# Mutating a helical minibinder against a thioredoxin family protein

The starting design was an 86-residue helical minibinder, modelled against a thioredoxin family protein from Flavobacteriales. All structures and binding effects described here were predicted by computation, not measured in a laboratory.

Target sequence: MQTDKPKNTVIFIYTDWCNYCKAMENTTFKHKKIIDKLNNEYYFTMLNAEEKQDIKFCGKTFHFKPTGTNTGIQELAETLGNIDGRVSYPILVILNSKNEIIFQHSNFLNSSEMILILEKIYH

Starting binder sequence: QPNEIAKRLARQLIEMAKDGLENDDFDSSEVIEQVISLMDEAADDDELADLLVDVLYILDQPDANSPEGIRRILSILESIMEELNQ

Predicted structure:
Amino acid sequence: MQTDKPKNTVIFIYTDWCNYCKAMENTTFKHKKIIDKLNNEYYFTMLNAEEKQDIKFCGKTFHFKPTGTNTGIQELAETLGNIDGRVSYPILVILNSKNEIIFQHSNFLNSSEMILILEKIYH
Amino acid sequence: QPNEIAKRLARQLIEMAKDGLENDDFDSSEVIEQVISLMDEAADDDELADLLVDVLYILDQPDANSPEGIRRILSILESIMEELNQ
Repeated sequence: MQTDKPKNTVIFIYTDWCNYCKAMENTTFKHKKIIDKLNNEYYFTMLNAEEKQDIKFCGKTFHFKPTGTNTGIQELAETLGNIDGRVSYPILVILNSKNEIIFQHSNFLNSSEMILILEKIYH
Repeated sequence: QPNEIAKRLARQLIEMAKDGLENDDFDSSEVIEQVISLMDEAADDDELADLLVDVLYILDQPDANSPEGIRRILSILESIMEELNQ
């Protein structure tokens, strides 16, 4: 009965300079149970918040927004990653099959926290 | 053993901080890279992962490379080491 459920989408929003993002990539996202869940139970993607290429998502095109000489934010990362008026990396976002945000969290998540989230959202 | 890995890391970082004070050559960015490189070993160990993240926090402060910043880092690391030995 559970095999017909539409998959939710997990998006990890990061930057190349974010040390907590690097920490999460080297711990939580290397945990075998988490890798298995993300590969089998979800659509999973990583989004560099400073991606300069246009991104098409939900029939819309999202552009890079420069904020200074060498700084900026990808509009999609700003849209999905805004929590209480701030974008603070890393950000974990989960979308349902209608691409509605059903979970947002900023800052580091260890493997046990991530497993609990992935188990709770899946059901 | 996770406790032994954490103790070895804490000792190593304490020595690097002491050397940084003596030689005026502490580079928190290089220390951060070393901590991150050890984080693969914490994929199955939340206690170690949380410890490494706490260490990253103290290293990532704006004044981490100043003598005052290094002394604060050293004090925090010594407190962590004391807890690990209990």

The binder sat on the target through helices 2 and 3 and the loop between them. On helix 2, I32 rested against target N19, I36 against K22, and M39 against A23 and T27. Binder D40 formed a salt bridge with target K30 and a backbone hydrogen bond with N26. In the loop, A43 touched target T27 and K30 and hydrogen-bonded through its backbone to S111, while D44 bonded to H31.

On helix 3, D46 nestled against target N110 and S112, hydrogen-bonding to S111 and S112. Binder D50 bonded to target N110, and D60 to N19. Between them, V53 lay against target Y20 and F108, and Y57 against Y20.

Each trial mutated the parent, meaning the best design so far, and was compared with it.

## Trial 1: D46H+Y57V

With D46H+Y57V, computed binding went down sharply, and the variant had no reliable pose. Histidine removed the carboxylate that had accepted hydrogen bonds from target S111 and S112, while valine removed the ring lying on target Y20. Either loss could have been responsible.

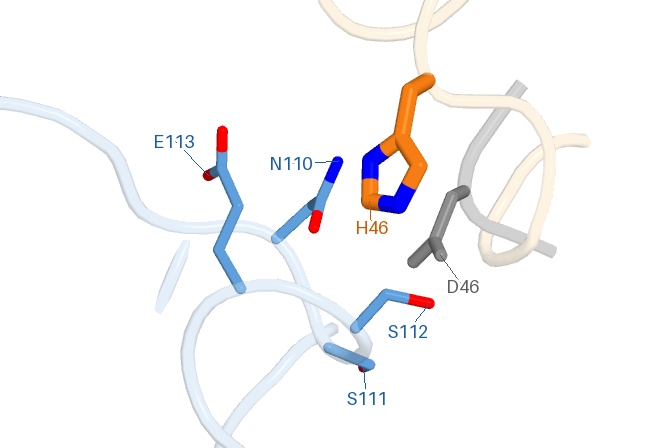
D46H beside target N110, S111, S112 and E113, with the variant laid onto the parent's pose, the old side chain gray, the new one orange and target residues blue. Throughout, dashed lines are the polar contacts of just the one model drawn; the text counts only contacts that most of the models share.

## Trial 2: V53T+L56Q

V53T+L56Q sent computed binding far down, and the binder could not be placed with confidence. V53 had lain against target Y20 and F108, while L56 had only grazed N19, Y20 and A23. Both mutations put polar groups beside a largely hydrophobic patch, where shedding water may have been costly.

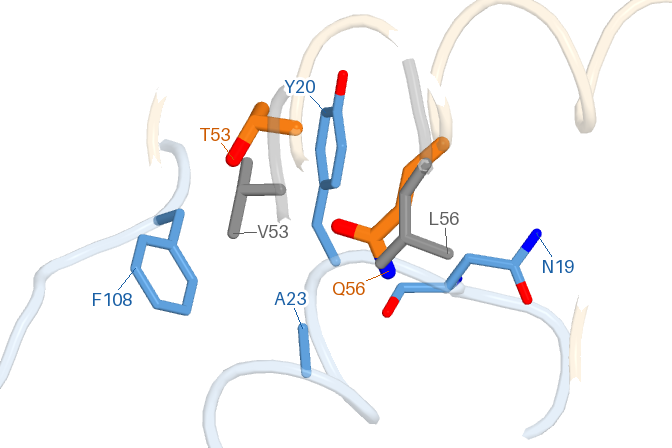
V53T+L56Q laid onto the parent's pose, with target N19, Y20, A23 and F108.

## Trial 3: D46E+Y57W

Computed binding went down steeply for D46E+Y57W. W57 still lay on target Y20, and E46 still bonded to S112, but it lost aspartate's contacts with N110 and S111. Binder A43 also let go of target T27 and S111, and V53 of Y20. The longer acid or the larger ring may have shifted the binder.

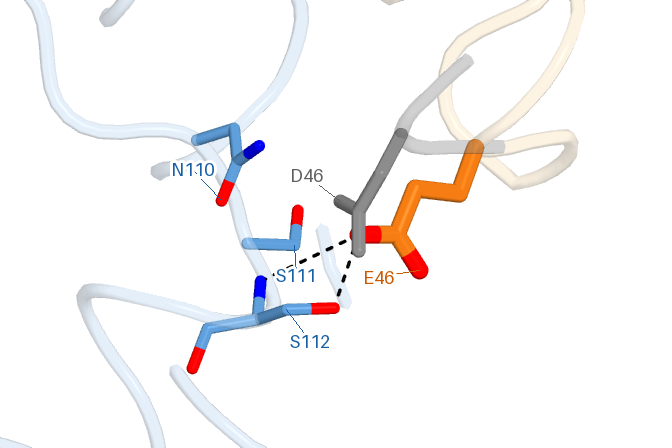
D46E with target N110, S111 and S112.

## Trial 4: L56F

L56F alone brought computed binding down by a wide margin and left the pose uncertain. Leucine had made only glancing contact with target N19, Y20 and A23. That apparently did not mean there was room for a rigid aromatic ring, which may have crowded the interface or the binder's own helices.

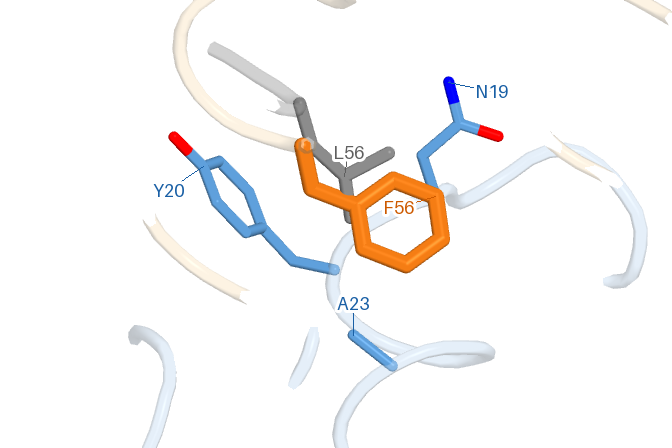
L56F with target N19, Y20 and A23.

## Trial 5: D46E+L56H

Under D46E+L56H, computed binding went down heavily, with no dependable pose. Glutamate lengthened the side chain that had fitted against target N110, S111 and S112, and histidine put a polar ring near Y20. Their effects could not be separated.

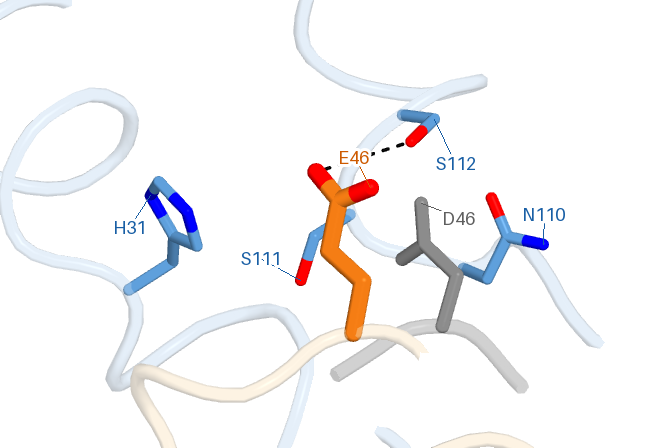
D46E with target H31, N110, S111 and S112.

## Trial 6: D40Y

D40Y made computed binding go down. Tyrosine lay against target N26 and K30, but the salt bridge to K30 and the backbone bond to N26 disappeared. Binder A43 also lost its contacts with target K30 and S111. A neutral ring seemed a poor substitute for a negative charge beside this lysine.

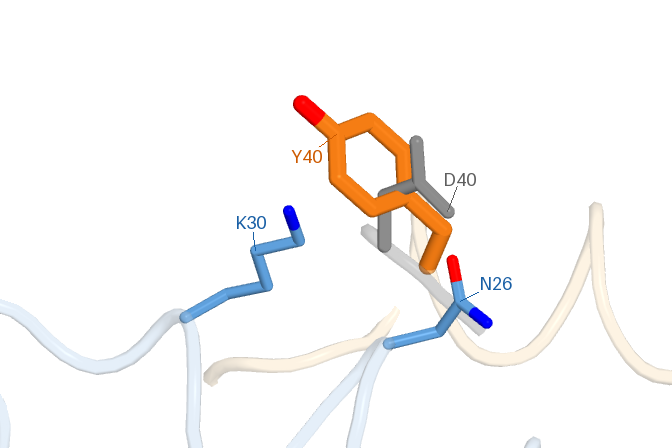
D40Y with target N26 and K30.

## Trial 7: Y57R+D60Y

For Y57R+D60Y, computed binding went a long way down, and no trustworthy pose emerged. The pair replaced both the ring on target Y20 and the acid bonded to target N19, making this end of helix 3 more positive. The trial did not show which mutation mattered.

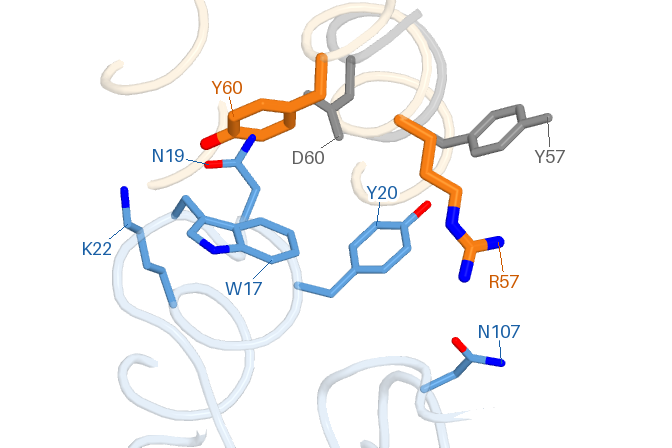
Y57R+D60Y laid onto the parent's pose, with target W17, N19, Y20, K22 and N107.

## Trial 8: D46S+A49V

D46S+A49V drove computed binding down sharply. S46 only brushed target N110 and S112, without aspartate's hydrogen bonds, and binder A43 lost K30 and S111. V49 reached target F108, which alanine had scarcely touched. Packing also appeared between binder I36 and target N26, M39 and F108, and L56 and Y20. The extra packing apparently could not make up for the lost polar bonds.

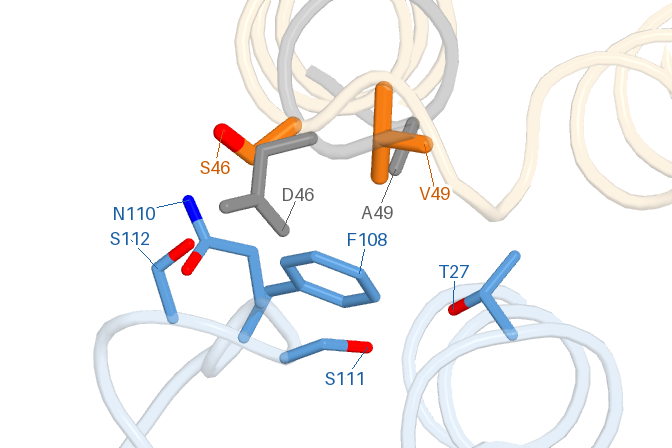
D46S+A49V with target T27, F108, N110, S111 and S112.

## Trial 9: D46R

On its own, D46R took computed binding far down and left no convincing pose. Aspartate had accepted hydrogen bonds from the backbone of target S111 and S112, at the start of a helix, where a short acid is a classic cap. Long, positive arginine cannot play that role, a likely reason for the loss.

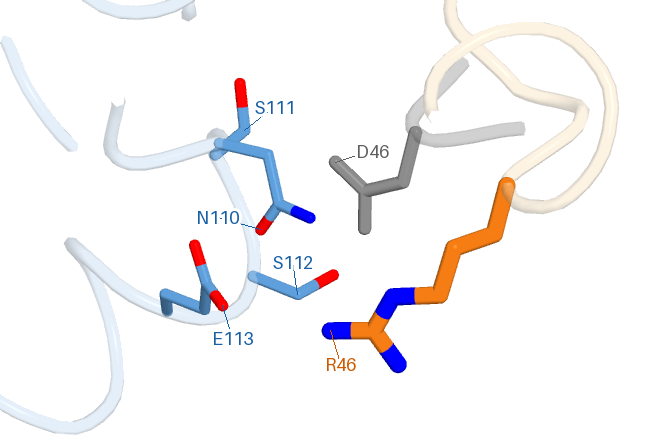
D46R with target N110, S111, S112 and E113.

## Trial 10: I36L

Computed binding went up with I36L. Isoleucine had rested on target K22, whereas leucine also reached A23 and made a backbone hydrogen bond to N26, although binder I32 eased away from target N19. Leucine branches farther from the backbone, which may have seated helix 2 better. This variant became the parent.

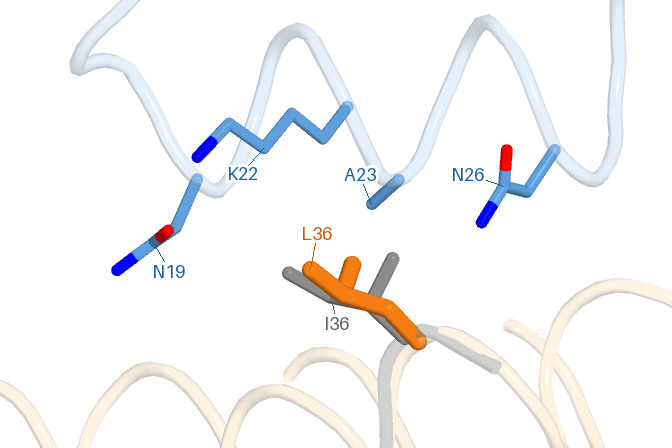
I36L with target N19, K22, A23 and N26.

## Trial 11: D40E+A42V

With D40E+A42V, computed binding went up. E40 kept the salt bridge to target K30 and added packing against N26. Alanine at binder position 42 had grazed target T27, while valine made no lasting contact. In the loop, A43 lost target K30 and S111, and D44 lost H31. Glutamate's longer reach was a plausible source of the gain, though it was not tested alone. Both mutations were carried forward.

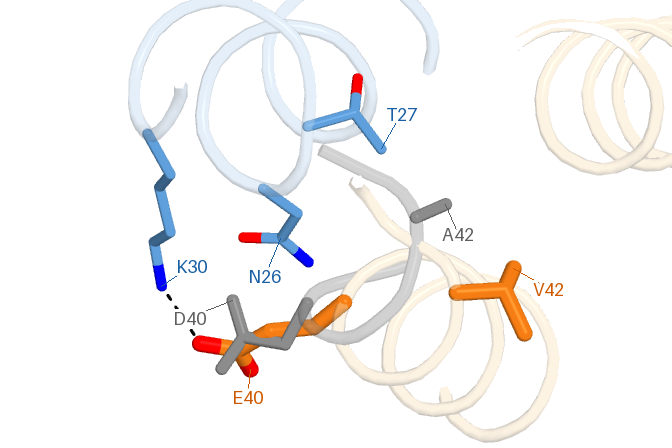
D40E+A42V with target N26, T27 and K30.

## Trial 12: L36V+L56M

L36V+L56M pulled computed binding down steeply, and the pose became unreliable. In this parent, L36 contacted target K22, A23 and N26, and L56 now lay against Y20. Shorter valine and more flexible methionine were both hydrophobic, suggesting that shape mattered at one or both positions.

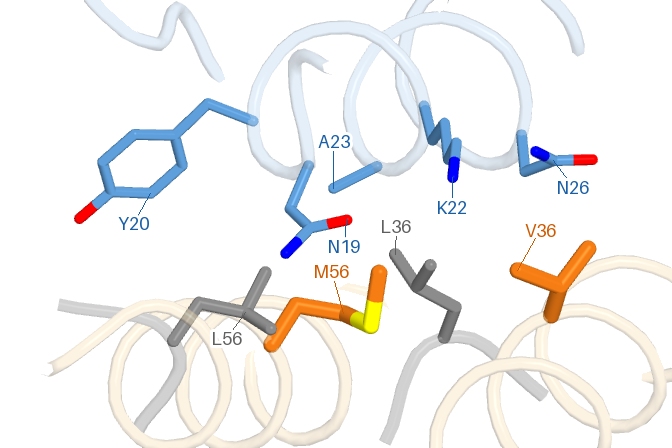
L36V+L56M with target N19, Y20, K22, A23 and N26.

## Trial 13: L36A+D46N

A large drop in computed binding followed L36A+D46N, with no credible pose. Alanine removed most of the side chain that had covered target K22 and A23. Asparagine kept aspartate's size but removed the charge facing target S111 and S112. Either could have loosened the complex.

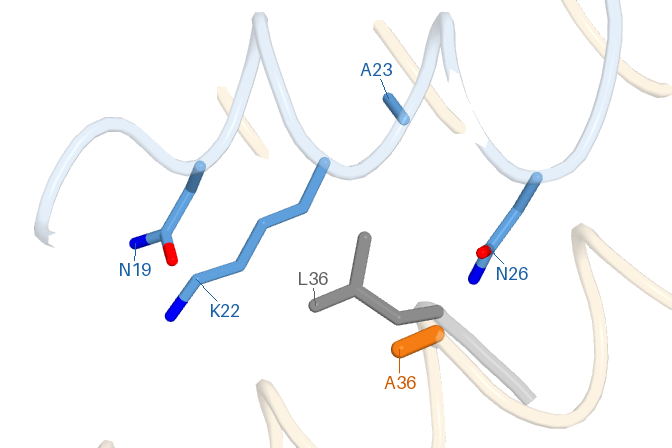
L36A laid onto the parent's pose, with target N19, K22, A23 and N26.

## Trial 14: I32L+E40Q

Computed binding went far down with I32L+E40Q. L32 settled against target N19, which isoleucine had only skimmed, and binder D60 regained a bond to N19. However, neutral Q40 lost the K30 salt bridge and hardly touched target N26 or K30. Binder L36 lost its bond to target N26, and M39 left F108. As with D40Y, losing the charge was a likely factor, though I32L may have contributed.

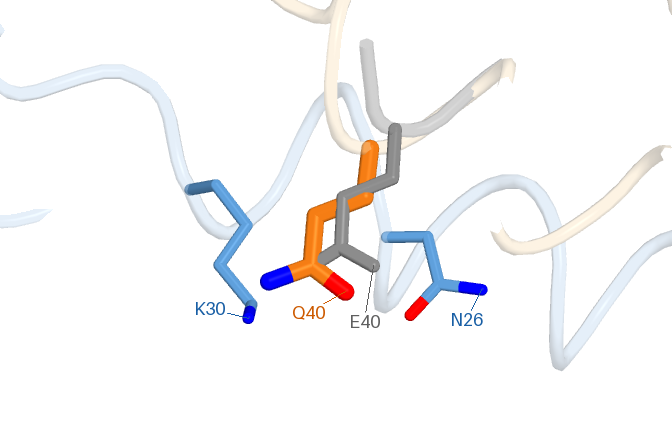
E40Q with target N26 and K30.

## Trial 15: Y57I

Y57I moved computed binding down. Isoleucine lay against target Y20 just as tyrosine had, so the contacts did not explain the loss. A shorter, branched side chain may have covered the ring less well.

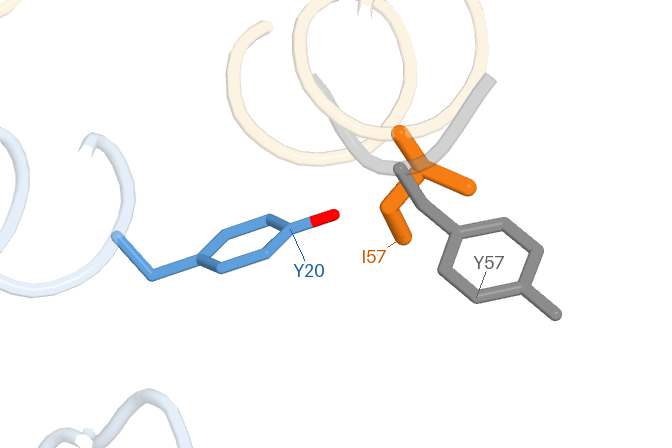
Y57I with target Y20.

## Trial 16: L74I+M81E

L74I+M81E left computed binding essentially level. Both positions were on binder helix 4 and had no sustained contact with the target before or after, consistent with the lack of effect. The parent was retained.

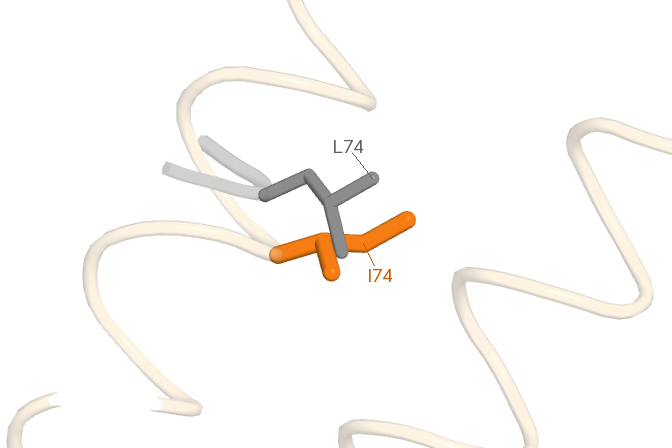
L74I, with no target residue close enough to be drawn.

## Trial 17: L48M+Y57R

For L48M+Y57R, computed binding went up. Position 48 on helix 3 had no persistent target contact with either side chain, and R57 took tyrosine's place against target Y20. Arginine's flat, charged tip can lie on an aromatic ring, which may have helped, but an indirect effect of M48 could not be excluded. The result suggested that D60Y, or its pairing with arginine, had been the problem in trial 7, although the parent differed. Both mutations were kept.

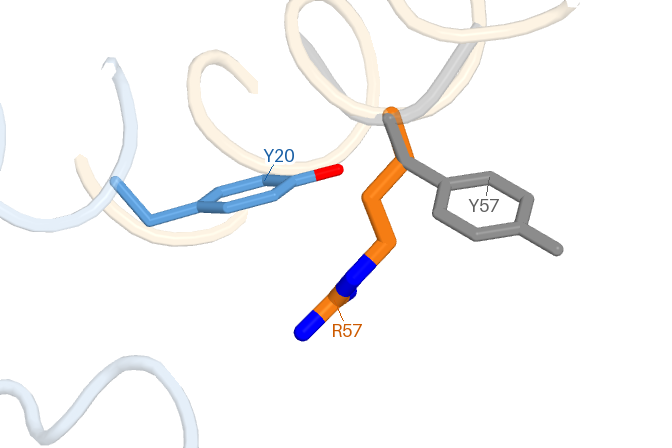
Y57R with target Y20.

## Trial 18: L36I+M39E

L36I+M39E sent computed binding down sharply, with no well-defined pose. It reversed the earlier gain at position 36 and put an acid where methionine had lain against target A23, T27 and F108. Since designs with I36 had docked before, burying a charge was the likelier cause of the uncertain pose.

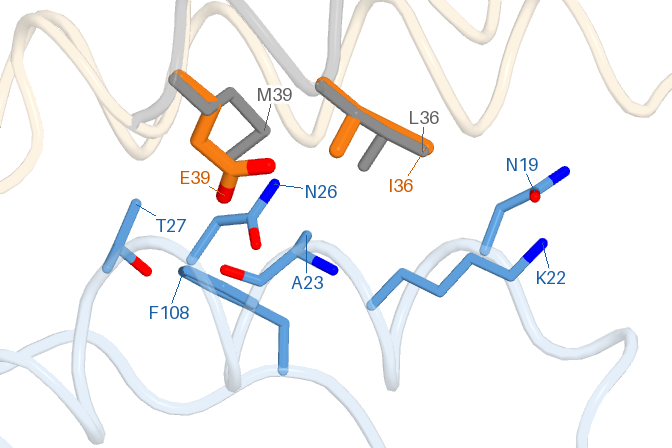
L36I+M39E laid onto the parent's pose, with target N19, K22, A23, N26, T27 and F108.

## The final design

The best design came from trial 17 and carried I36L+D40E+A42V+L48M+Y57R. Its computed binding was far above that of the start, and its interface was confidently predicted.

Final binder sequence: QPNEIAKRLARQLIEMAKDGLENDDFDSSEVIEQVLSLMEEVADDDEMADLLVDVLRILDQPDANSPEGIRRILSILESIMEELNQ

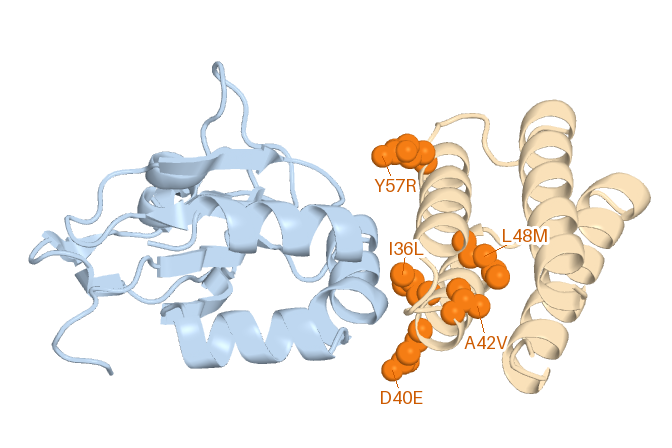
The whole final complex, with the target pale blue, the binder pale orange and the side chains that differ from the start as orange spheres.

## What the predictions favored at this target

The predictions favored a hydrophobic center flanked by acids. The center comprised binder L36 on target K22 and A23, M39 on A23, T27 and F108, V53 on Y20 and F108, and L56 on Y20. Leucine beat isoleucine at 36, and phenylalanine was strongly disfavored at 56. Variants with polar or charged residues at 39, 53 or 56 fared badly, though each carried a second mutation.

On the flanks, the favored residues were an acid at binder position 40, facing target K30, and aspartate at 46, facing the backbone of S111 and S112. Every variant that replaced D46 or neutralized position 40 lost computed binding. Binder D50 bonded to target N110 in the final design but was never varied, and D60, by then bonded to Y20, was never varied alone.

At binder position 57, tyrosine or arginine against target Y20 was preferred to isoleucine, with arginine's gain seen only alongside L48M. The changes to avoid were those that buried charge in the center, added a ring at 56, or gave up the acids at 40 and 46, even in exchange for more packing.